Client: The surface this binder covers is a helical face of an ANR family transcriptional regulator from Pasteurellaceae, together with an extended loop and the helix that follows it.

The target is: MKTLLRVYLEQADNAAQHEREEKFSIAATKWRSAFHIAPNEKERDWTFACAEYCFKRAIENGQIAIKKTRQLDFQQFMESENA

The starting minibinder, 94 residues long, is: MGDVEGYIEEDGFVVTIIRDEEGRETIVLEAPGDEYGLFIEVVFDEERGEWRVTLWQQSREIQTVTVRSREDLEKAIRFMKLVHQVAVEELESQ

Consultant: Every structure and effect we discuss comes from computer prediction, not measurement. Each mutant is made from, and compared with, the best binder so far, which I call the parent.

Client: Phe79, in the binder's helix, sits against target Leu72, Asp73, Phe74 and Phe77. How does Phe79 to His fare?

Consultant: It is predicted to fare worse, with no reliable bound arrangement. Histidine is smaller and more polar, and probably suits this largely hydrophobic patch less well.

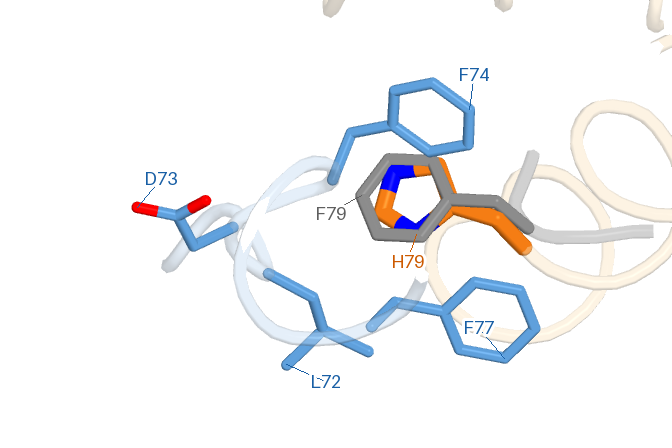
Phe79 to His, with the old side chain gray, the new one orange, and target Leu72, Asp73, Phe74 and Phe77 blue. These views use one predicted model apiece and draw its polar contacts as dashes; the text follows the consensus of the predictions, so the two can differ.

Client: Two strand edits: Glu30 to Asp and Gln63 to Asp. Glu30 grazes target Ser33; Gln63 touches target Gln71 and hydrogen-bonds to the Leu72 backbone. Is this mutant worth ordering?

Consultant: Predicted binding drops sharply, and its placement is uncertain. Aspartate may be too short for Gln63's backbone bond, though either edit could be responsible.

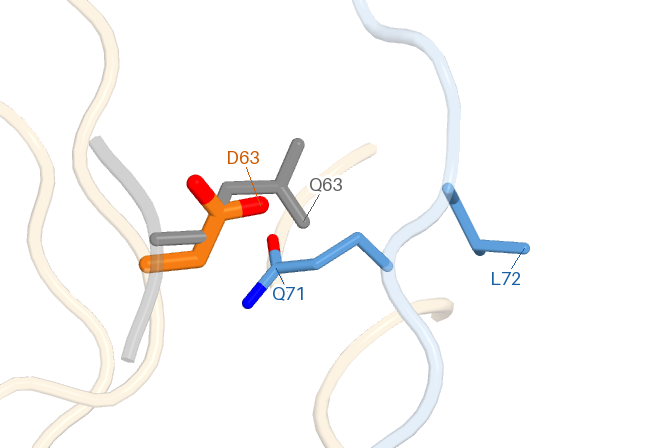
Gln63 to Asp, beside target Gln71 and Leu72.

Client: Returning to the ring against target Leu72, Phe74 and Phe77, what consequence does Phe79 to Leu have?

Consultant: Modelled binding becomes much weaker, without a dependable pose. Leucine is hydrophobic too, so the patch seems to need the breadth of an aromatic ring as well.

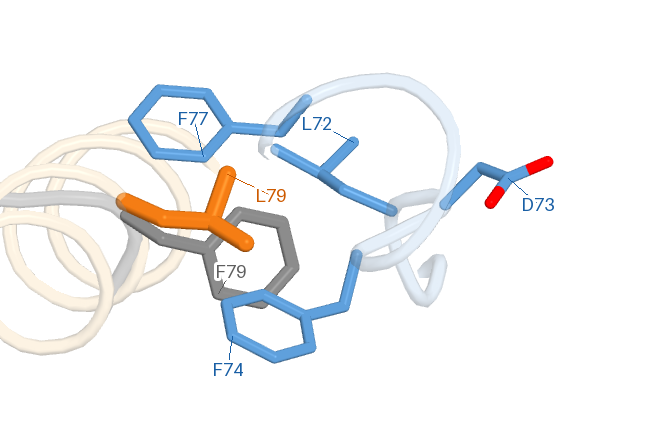
Phe79 to Leu, laid onto the parent's pose, with target Leu72, Asp73, Phe74 and Phe77.

Client: On the binder's sixth strand, Ser59 hydrogen-bonds to target Glu52, and Gln63 to the target's Leu72 backbone. Is binding diminished by Ser59 to Ala with Gln63 to Arg?

Consultant: Yes, it is predicted to be, and no clear complex emerges. Alanine lacks the hydroxyl, while arginine replaces a neutral amide with a long, charged group. Either might disrupt a hydrogen bond.

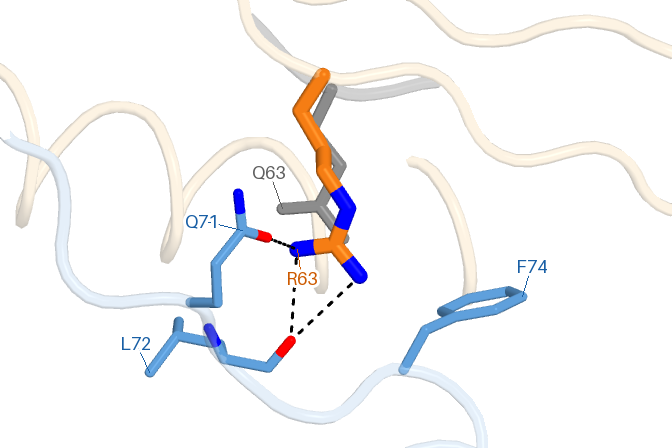
Gln63 to Arg, near target Gln71, Leu72 and Phe74.

Client: On that strand, Arg60 bonds to the backbone of target Lys67, as Gln63 does to that of Leu72. What is your verdict on Arg60 to Lys with Gln63 to Tyr?

Consultant: Unfavourable; computed binding goes down, leaving no trustworthy contacts to inspect. Lysine may miss arginine's bond, or the tyrosine ring may fit poorly against the target loop.

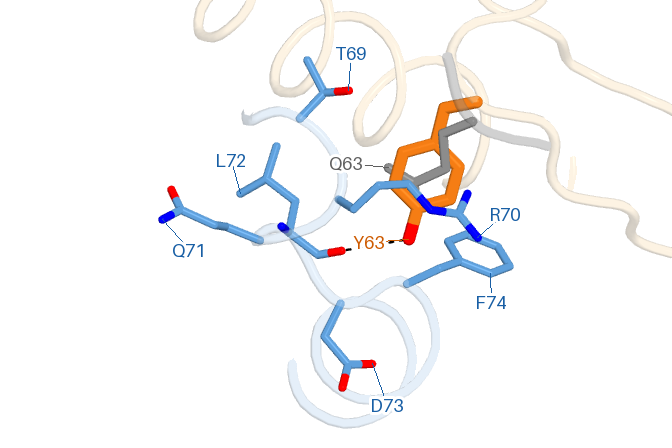
Gln63 to Tyr, alongside target Thr69 through Phe74.

Client: In the binder's loops, Glu35's backbone bonds to target Ser25, while Gln58 bonds to target Ala28 and Arg32 and touches Phe55. Binder Ser59 bonds to target Glu52. How do Glu35 to Pro, Gln58 to Asn and Ser59 to Gly fare together?

Consultant: Worse, by prediction, and the docking is unresolved. Proline lacks a backbone NH, asparagine shortens the reach, and glycine removes a hydroxyl. Any of these could weaken the hydrogen bonding.

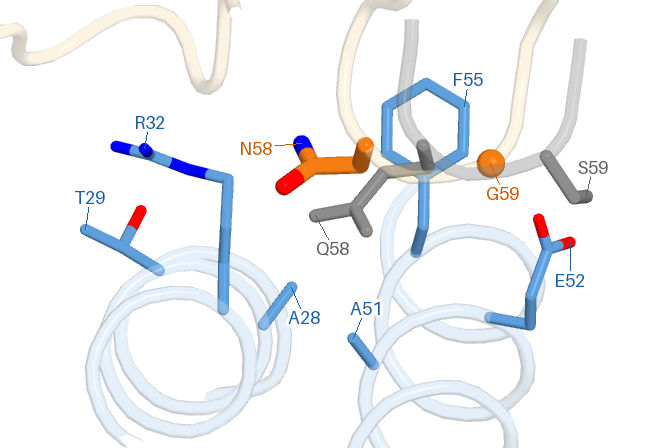
Gln58 to Asn and Ser59 to Gly, with target Ala28, Arg32, Glu52 and Phe55.

Client: Glu90, late in the binder's helix, touches target Thr69 and bonds to the Arg70 backbone. If I order Glu90 to Asp, should I expect better or worse binding?

Consultant: Better; predicted binding improves, and this becomes the parent. Asp90 keeps those contacts, adding a salt bridge to target Arg70 and a backbone bond to Lys67. Binder Glu89 also pairs with Arg70, and binder Ala87 and Leu91 meet Thr69. The shorter acid probably lets the helix settle against the target loop.

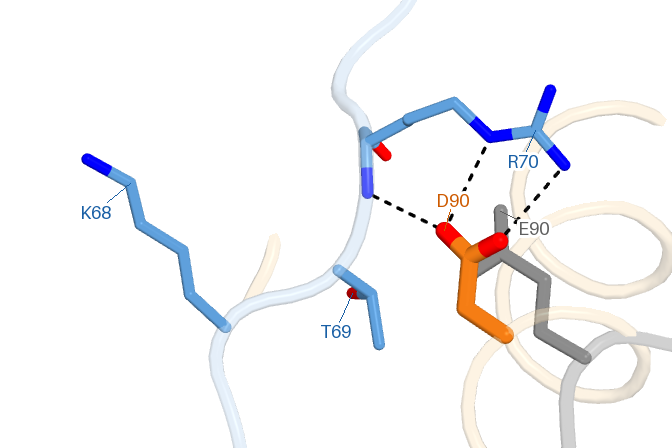
Glu90 to Asp, beside target Lys68, Thr69 and Arg70.

Client: Gln57, on the binder's fifth strand, rests on target Phe55. What does Gln57 to Lys do?

Consultant: Computed binding becomes far weaker. Lys57 finds no lasting partner, and neighbouring binder Gln58 loses its bond to target Ala28. A charged tip may be harder to accommodate here than a neutral amide.

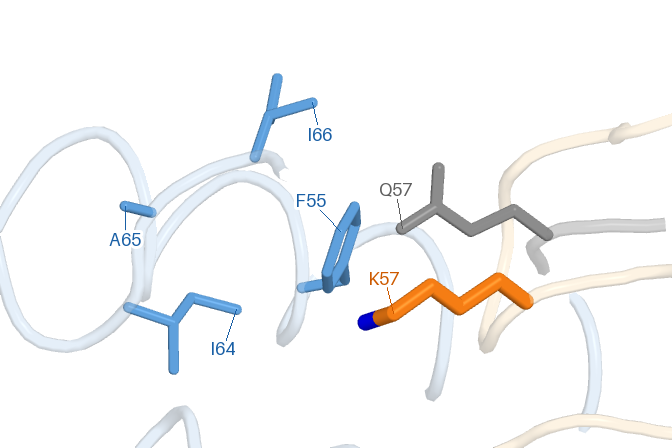
Gln57 to Lys, with target Phe55, Ile64, Ala65 and Ile66.

Client: Binder Thr16, on the second strand, has no stable contact, and loop residue Gly37 only brushes target Thr29. Do Thr16 to Ile and Gly37 to Ala diminish binding?

Consultant: No, predicted binding is greatly enhanced, and both carry forward. Ile16 meets target Ile37; Ala37 touches target Phe55 and bonds through its backbone to Thr29. Binder Tyr7 also gains target Leu4 and Ile37. Added hydrophobic surface and a stiffer loop could both help, but their shares cannot be separated.

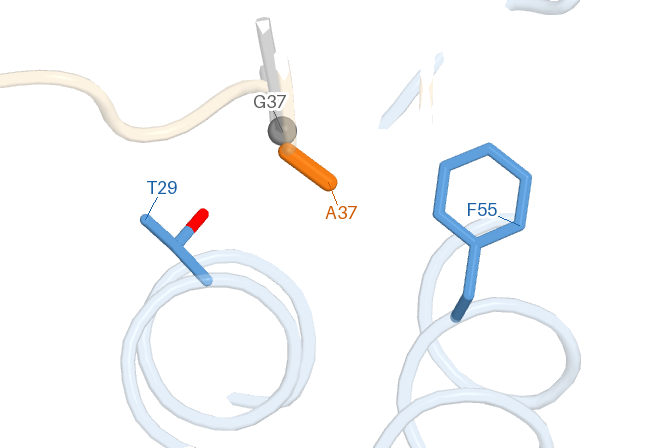
Gly37 to Ala, with target Thr29 and Phe55.

Client: Along the binder's helix, Lys75 touches target Met78 and Glu81 and bonds to Asn82, Val86 touches target Arg70 and Leu72, and Asp90 engages target Lys67, Thr69 and Arg70. Your verdict on Lys75 to Met, Val86 to Asn and Asp90 to Glu?

Consultant: Very unfavourable; modelled binding falls steeply. Met75 gains target Phe77 but loses the Asn82 bond. Asn86 bonds to the target's Arg70 backbone, yet puts a polar group against Leu72. Glu90 keeps the salt bridge but loses packing against Arg70. Undoing the earlier shortening plausibly contributes, as may the other edits.

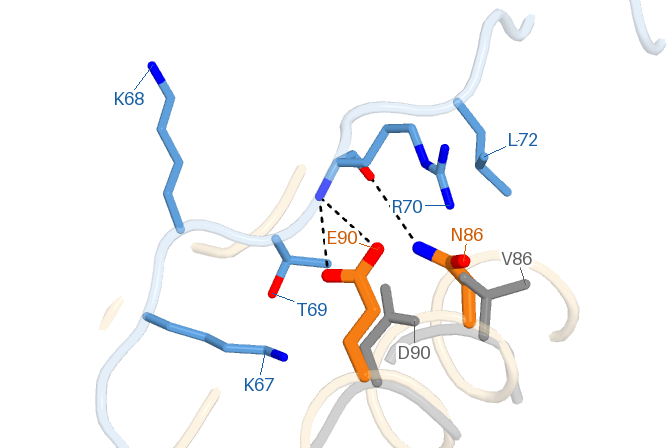
Asp90 to Glu and Val86 to Asn, with target Lys67, Thr69, Arg70 and Leu72.

Client: Binder Val4, on the first strand, touches target Leu4 and Ile37; Glu61, on the sixth, has no regular partner. How does Val4 to Pro with Glu61 to Pro compare with the parent?

Consultant: It fares worse in the prediction. Pro4 keeps both contacts and Pro61 gains none, while binder Tyr7 loses target Ile37. The contacts explain little; proline may disturb the strands' backbone hydrogen bonding.

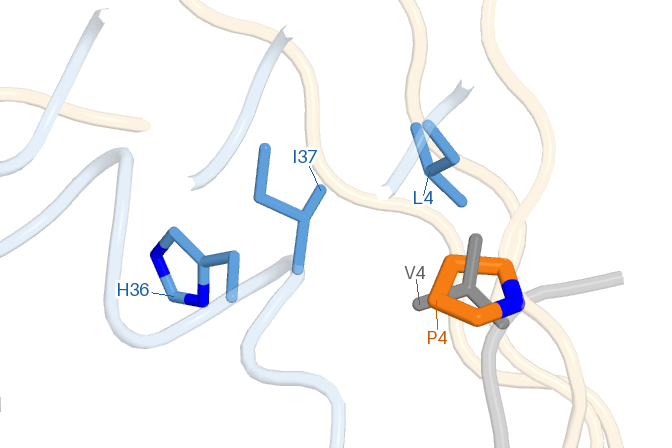
Val4 to Pro, near target Leu4, His36 and Ile37.

Client: Val28, on the binder's third strand, lies against target His36, and binder Gln63 holds target Gln71 and Leu72. Should I order Val28 to Glu with Gln63 to Leu?

Consultant: Expected binding is far worse. Glu28 gains a salt bridge to target Arg32 and a hydrogen bond to His36, but Leu63 loses its hold, and binder Val4 leaves target Leu4 and Ile37. The new polar contacts apparently cannot repay those losses or the possible cost of burying an acid.

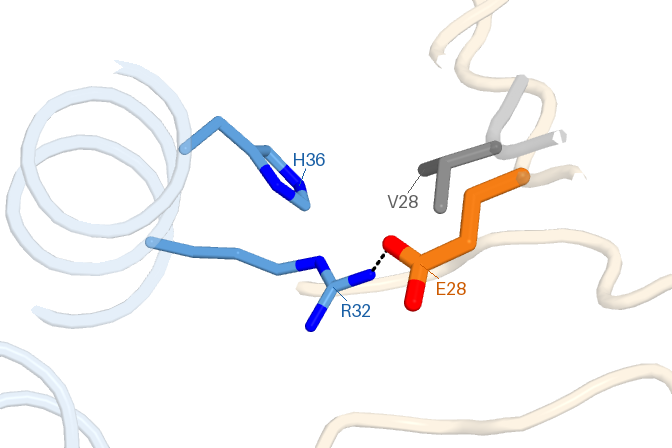
Val28 to Glu, with target Arg32 and His36.

Client: Binder Gln58 now bonds from its loop to target Arg32 and Glu52 and nestles against Ala51 and Phe55. What follows from Gln58 to Lys?

Consultant: Predicted binding becomes much weaker. Lys58 forms a salt bridge with target Glu52 and touches Ile59, but abandons the other partners. An amide both donates and accepts hydrogen bonds, which probably suits a site flanked by opposite charges; lysine only donates.

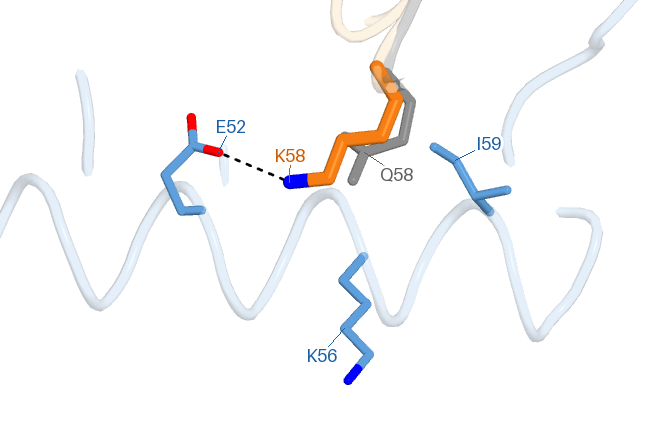
Gln58 to Lys, with the parent laid onto the new pose, near target Glu52, Lys56 and Ile59.

Client: In the binder's helix, Asp72 touches target Met78, Lys75 meets target Met78, Glu81 and Asn82, and Leu82 touches target Phe77. Is binding diminished by Asp72 to Glu, Lys75 to Glu and Leu82 to Phe?

Consultant: Yes, severely, according to the prediction. Glu72 only skims target Phe74, and Glu75 touches target Phe74 and Met78 but loses Glu81 and Asn82. Phe82 adds target Leu72. Reversing the charge near target Glu81 may cause repulsion, though that edit is not isolated.

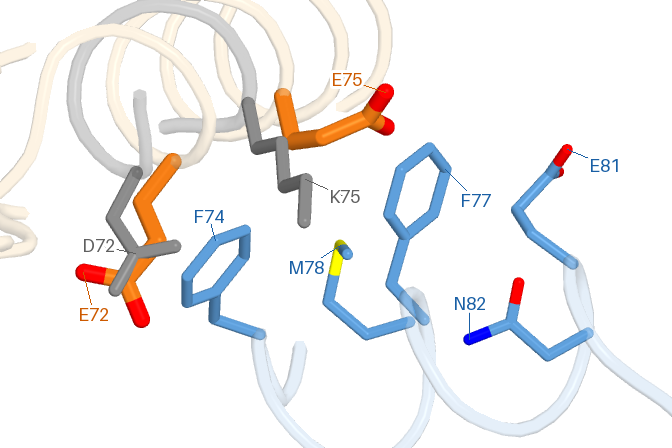
Lys75 to Glu and Asp72 to Glu, with target Phe74, Met78, Glu81 and Asn82.

Client: Binder Ile62 bonds through its strand backbone to target Gln71, and Ala76, in the binder's helix, touches target Phe74. What verdict do Ile62 to Glu and Ala76 to His get?

Consultant: Strongly unfavourable; computed binding falls, with no convincing pose. Histidine may crowd Phe74, and glutamate may unsettle the strand's pairing with the target loop.

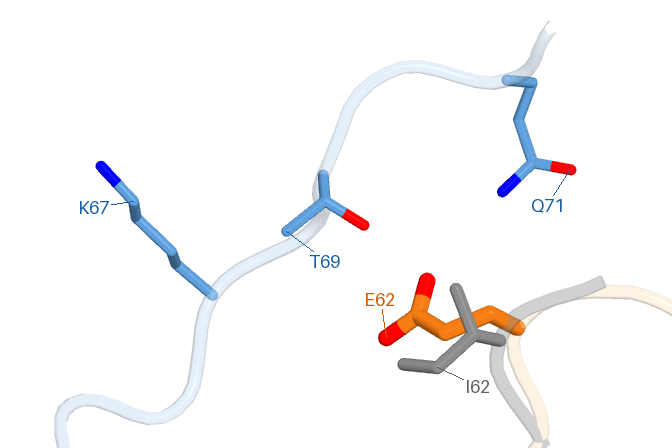
Ile62 to Glu, laid onto the parent's pose, with target Lys67, Thr69 and Gln71.

Client: With binder Ser59 bonding to target Glu52, and Ile62 to target Gln71, how does Ser59 to Thr with Ile62 to Leu fare?

Consultant: It is predicted to fare better, and becomes the parent. Thr59 trades the Glu52 bond for contact with target Phe48, while Leu62 preserves the backbone bond. Threonine's extra methyl may suit that ring, although leucine could also contribute.

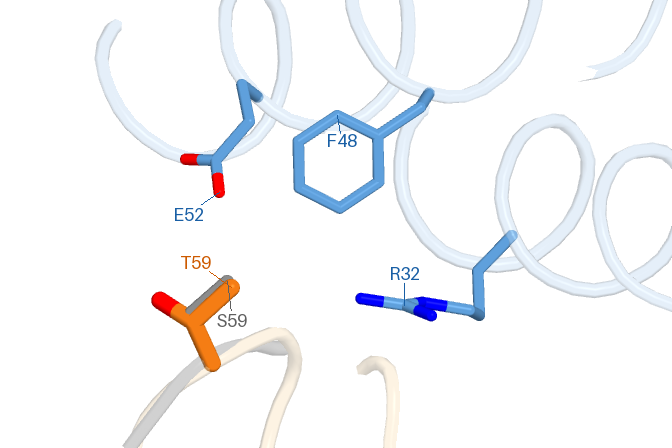
Ser59 to Thr, with target Arg32, Phe48 and Glu52.

Client: Tyr7, on the binder's first strand, covers target Leu4 and Ile37, and Asp34, in a binder loop, touches target Thr29. Would Tyr7 to Asp with Asp34 to Ser be a better or worse order?

Consultant: Worse; predicted binding drops. Asp7 has no persistent contact, and Ser34 hardly reaches Thr29. Taking the aromatic cover off a hydrophobic patch is a likely cost, though both edits lose contact.

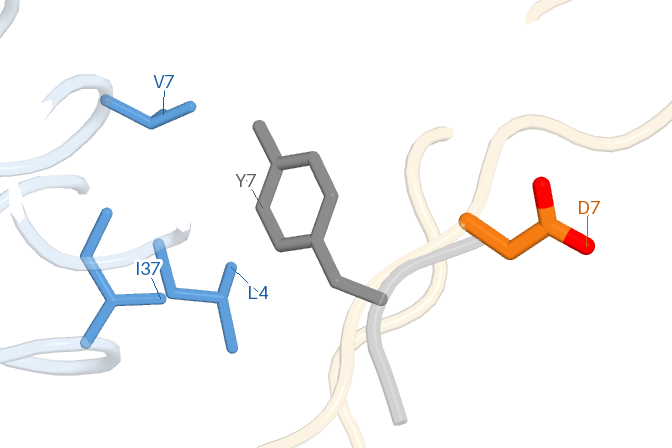
Tyr7 to Asp, with target Leu4, Val7 and Ile37.

Client: Binder Gln57 rests on target Phe55, Val65 of the sixth strand on target Phe74, and Phe79 on the patch around that same Phe74. What comes of Gln57 to Ser, Val65 to Thr and Phe79 to Ala?

Consultant: Modelled binding becomes far weaker, with no settled placement. Losing the ring fits the earlier Phe79 results, but all three edits could erode packing against the target's aromatic residues.

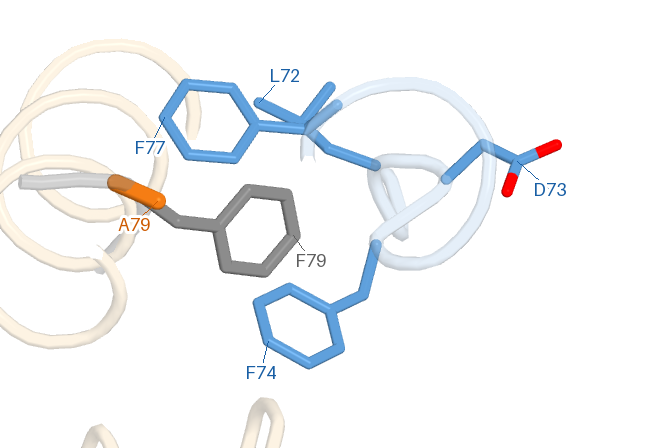
Phe79 to Ala, laid onto the parent's pose, with target Leu72, Asp73, Phe74 and Phe77.

Client: Binder Asp3 and Phe13, on the first two strands, and Glu92, in the helix, make no consistent target contact. Do Asp3 to Glu, Phe13 to Trp and Glu92 to Arg diminish binding?

Consultant: No, predicted binding is enhanced, and all three are kept. None gains a steady partner, while binder Ala37 loses target Phe55 and binder Arg60 loses its bond to target Lys67. The contacts do not explain this improvement.

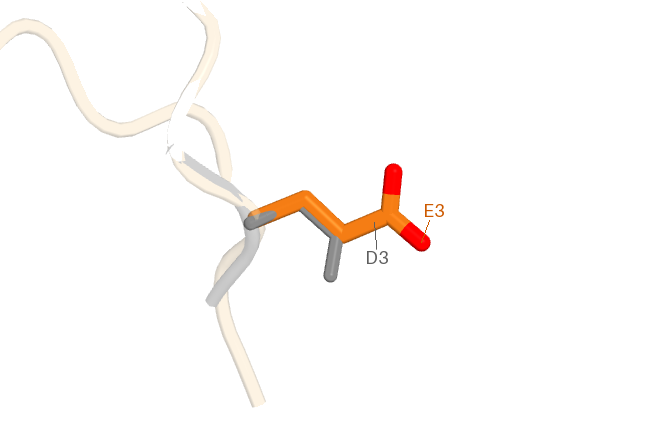
Asp3 to Glu, with no target residue near enough to draw.

Client: Which design is best overall?

Consultant: That mutant, which is predicted to bind far better than the start. It carries Asp3 to Glu, Phe13 to Trp, Thr16 to Ile, Gly37 to Ala, Ser59 to Thr, Ile62 to Leu, Glu90 to Asp and Glu92 to Arg.

Its sequence is: MGEVEGYIEEDGWVVIIIRDEEGRETIVLEAPGDEYALFIEVVFDEERGEWRVTLWQQTRELQTVTVRSREDLEKAIRFMKLVHQVAVEDLRSQ

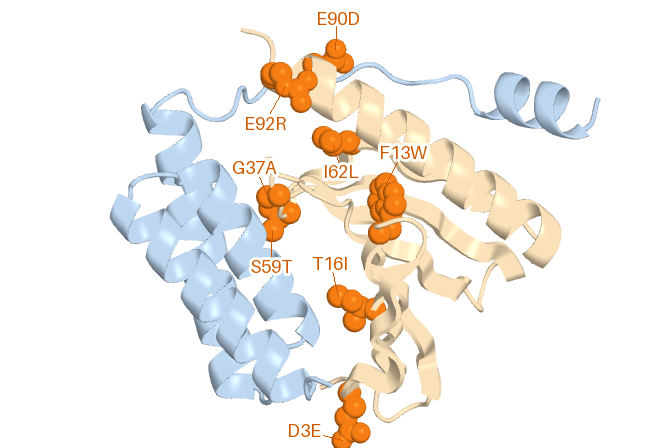
The final complex, with the target pale blue, the binder pale orange, and side chains that differ from the start as orange spheres.

Client: What does this target want from a binder?

Consultant: The predictions favour covering its hydrophobic patches. Binder Phe79 supplies a large, nonpolar ring for target Leu72, Phe74 and Phe77, while binder Val4, Tyr7 and Ile16 cover the area around target Leu4 and Ile37. Near target Phe55, they favour neutral amides at binder Gln57 and Gln58, the latter bridging target Arg32 and Glu52. Along the target loop, they favour the short acid of binder Asp90 beside target Arg70, and probably binder Gln63: every mutant replacing it fares worse, though each has another edit. Small Ala37 and Thr59 and hydrophobic Leu62 in the binder are supported only as parts of paired edits.

The predictions argue against shrinking binder Phe79 or putting lysine at 57 or 58. Less certainly, because the edits come in groups, they disfavour strand prolines, acids at binder positions 7, 28, 62 and 75, bulk at 76, and a polar side chain at 86.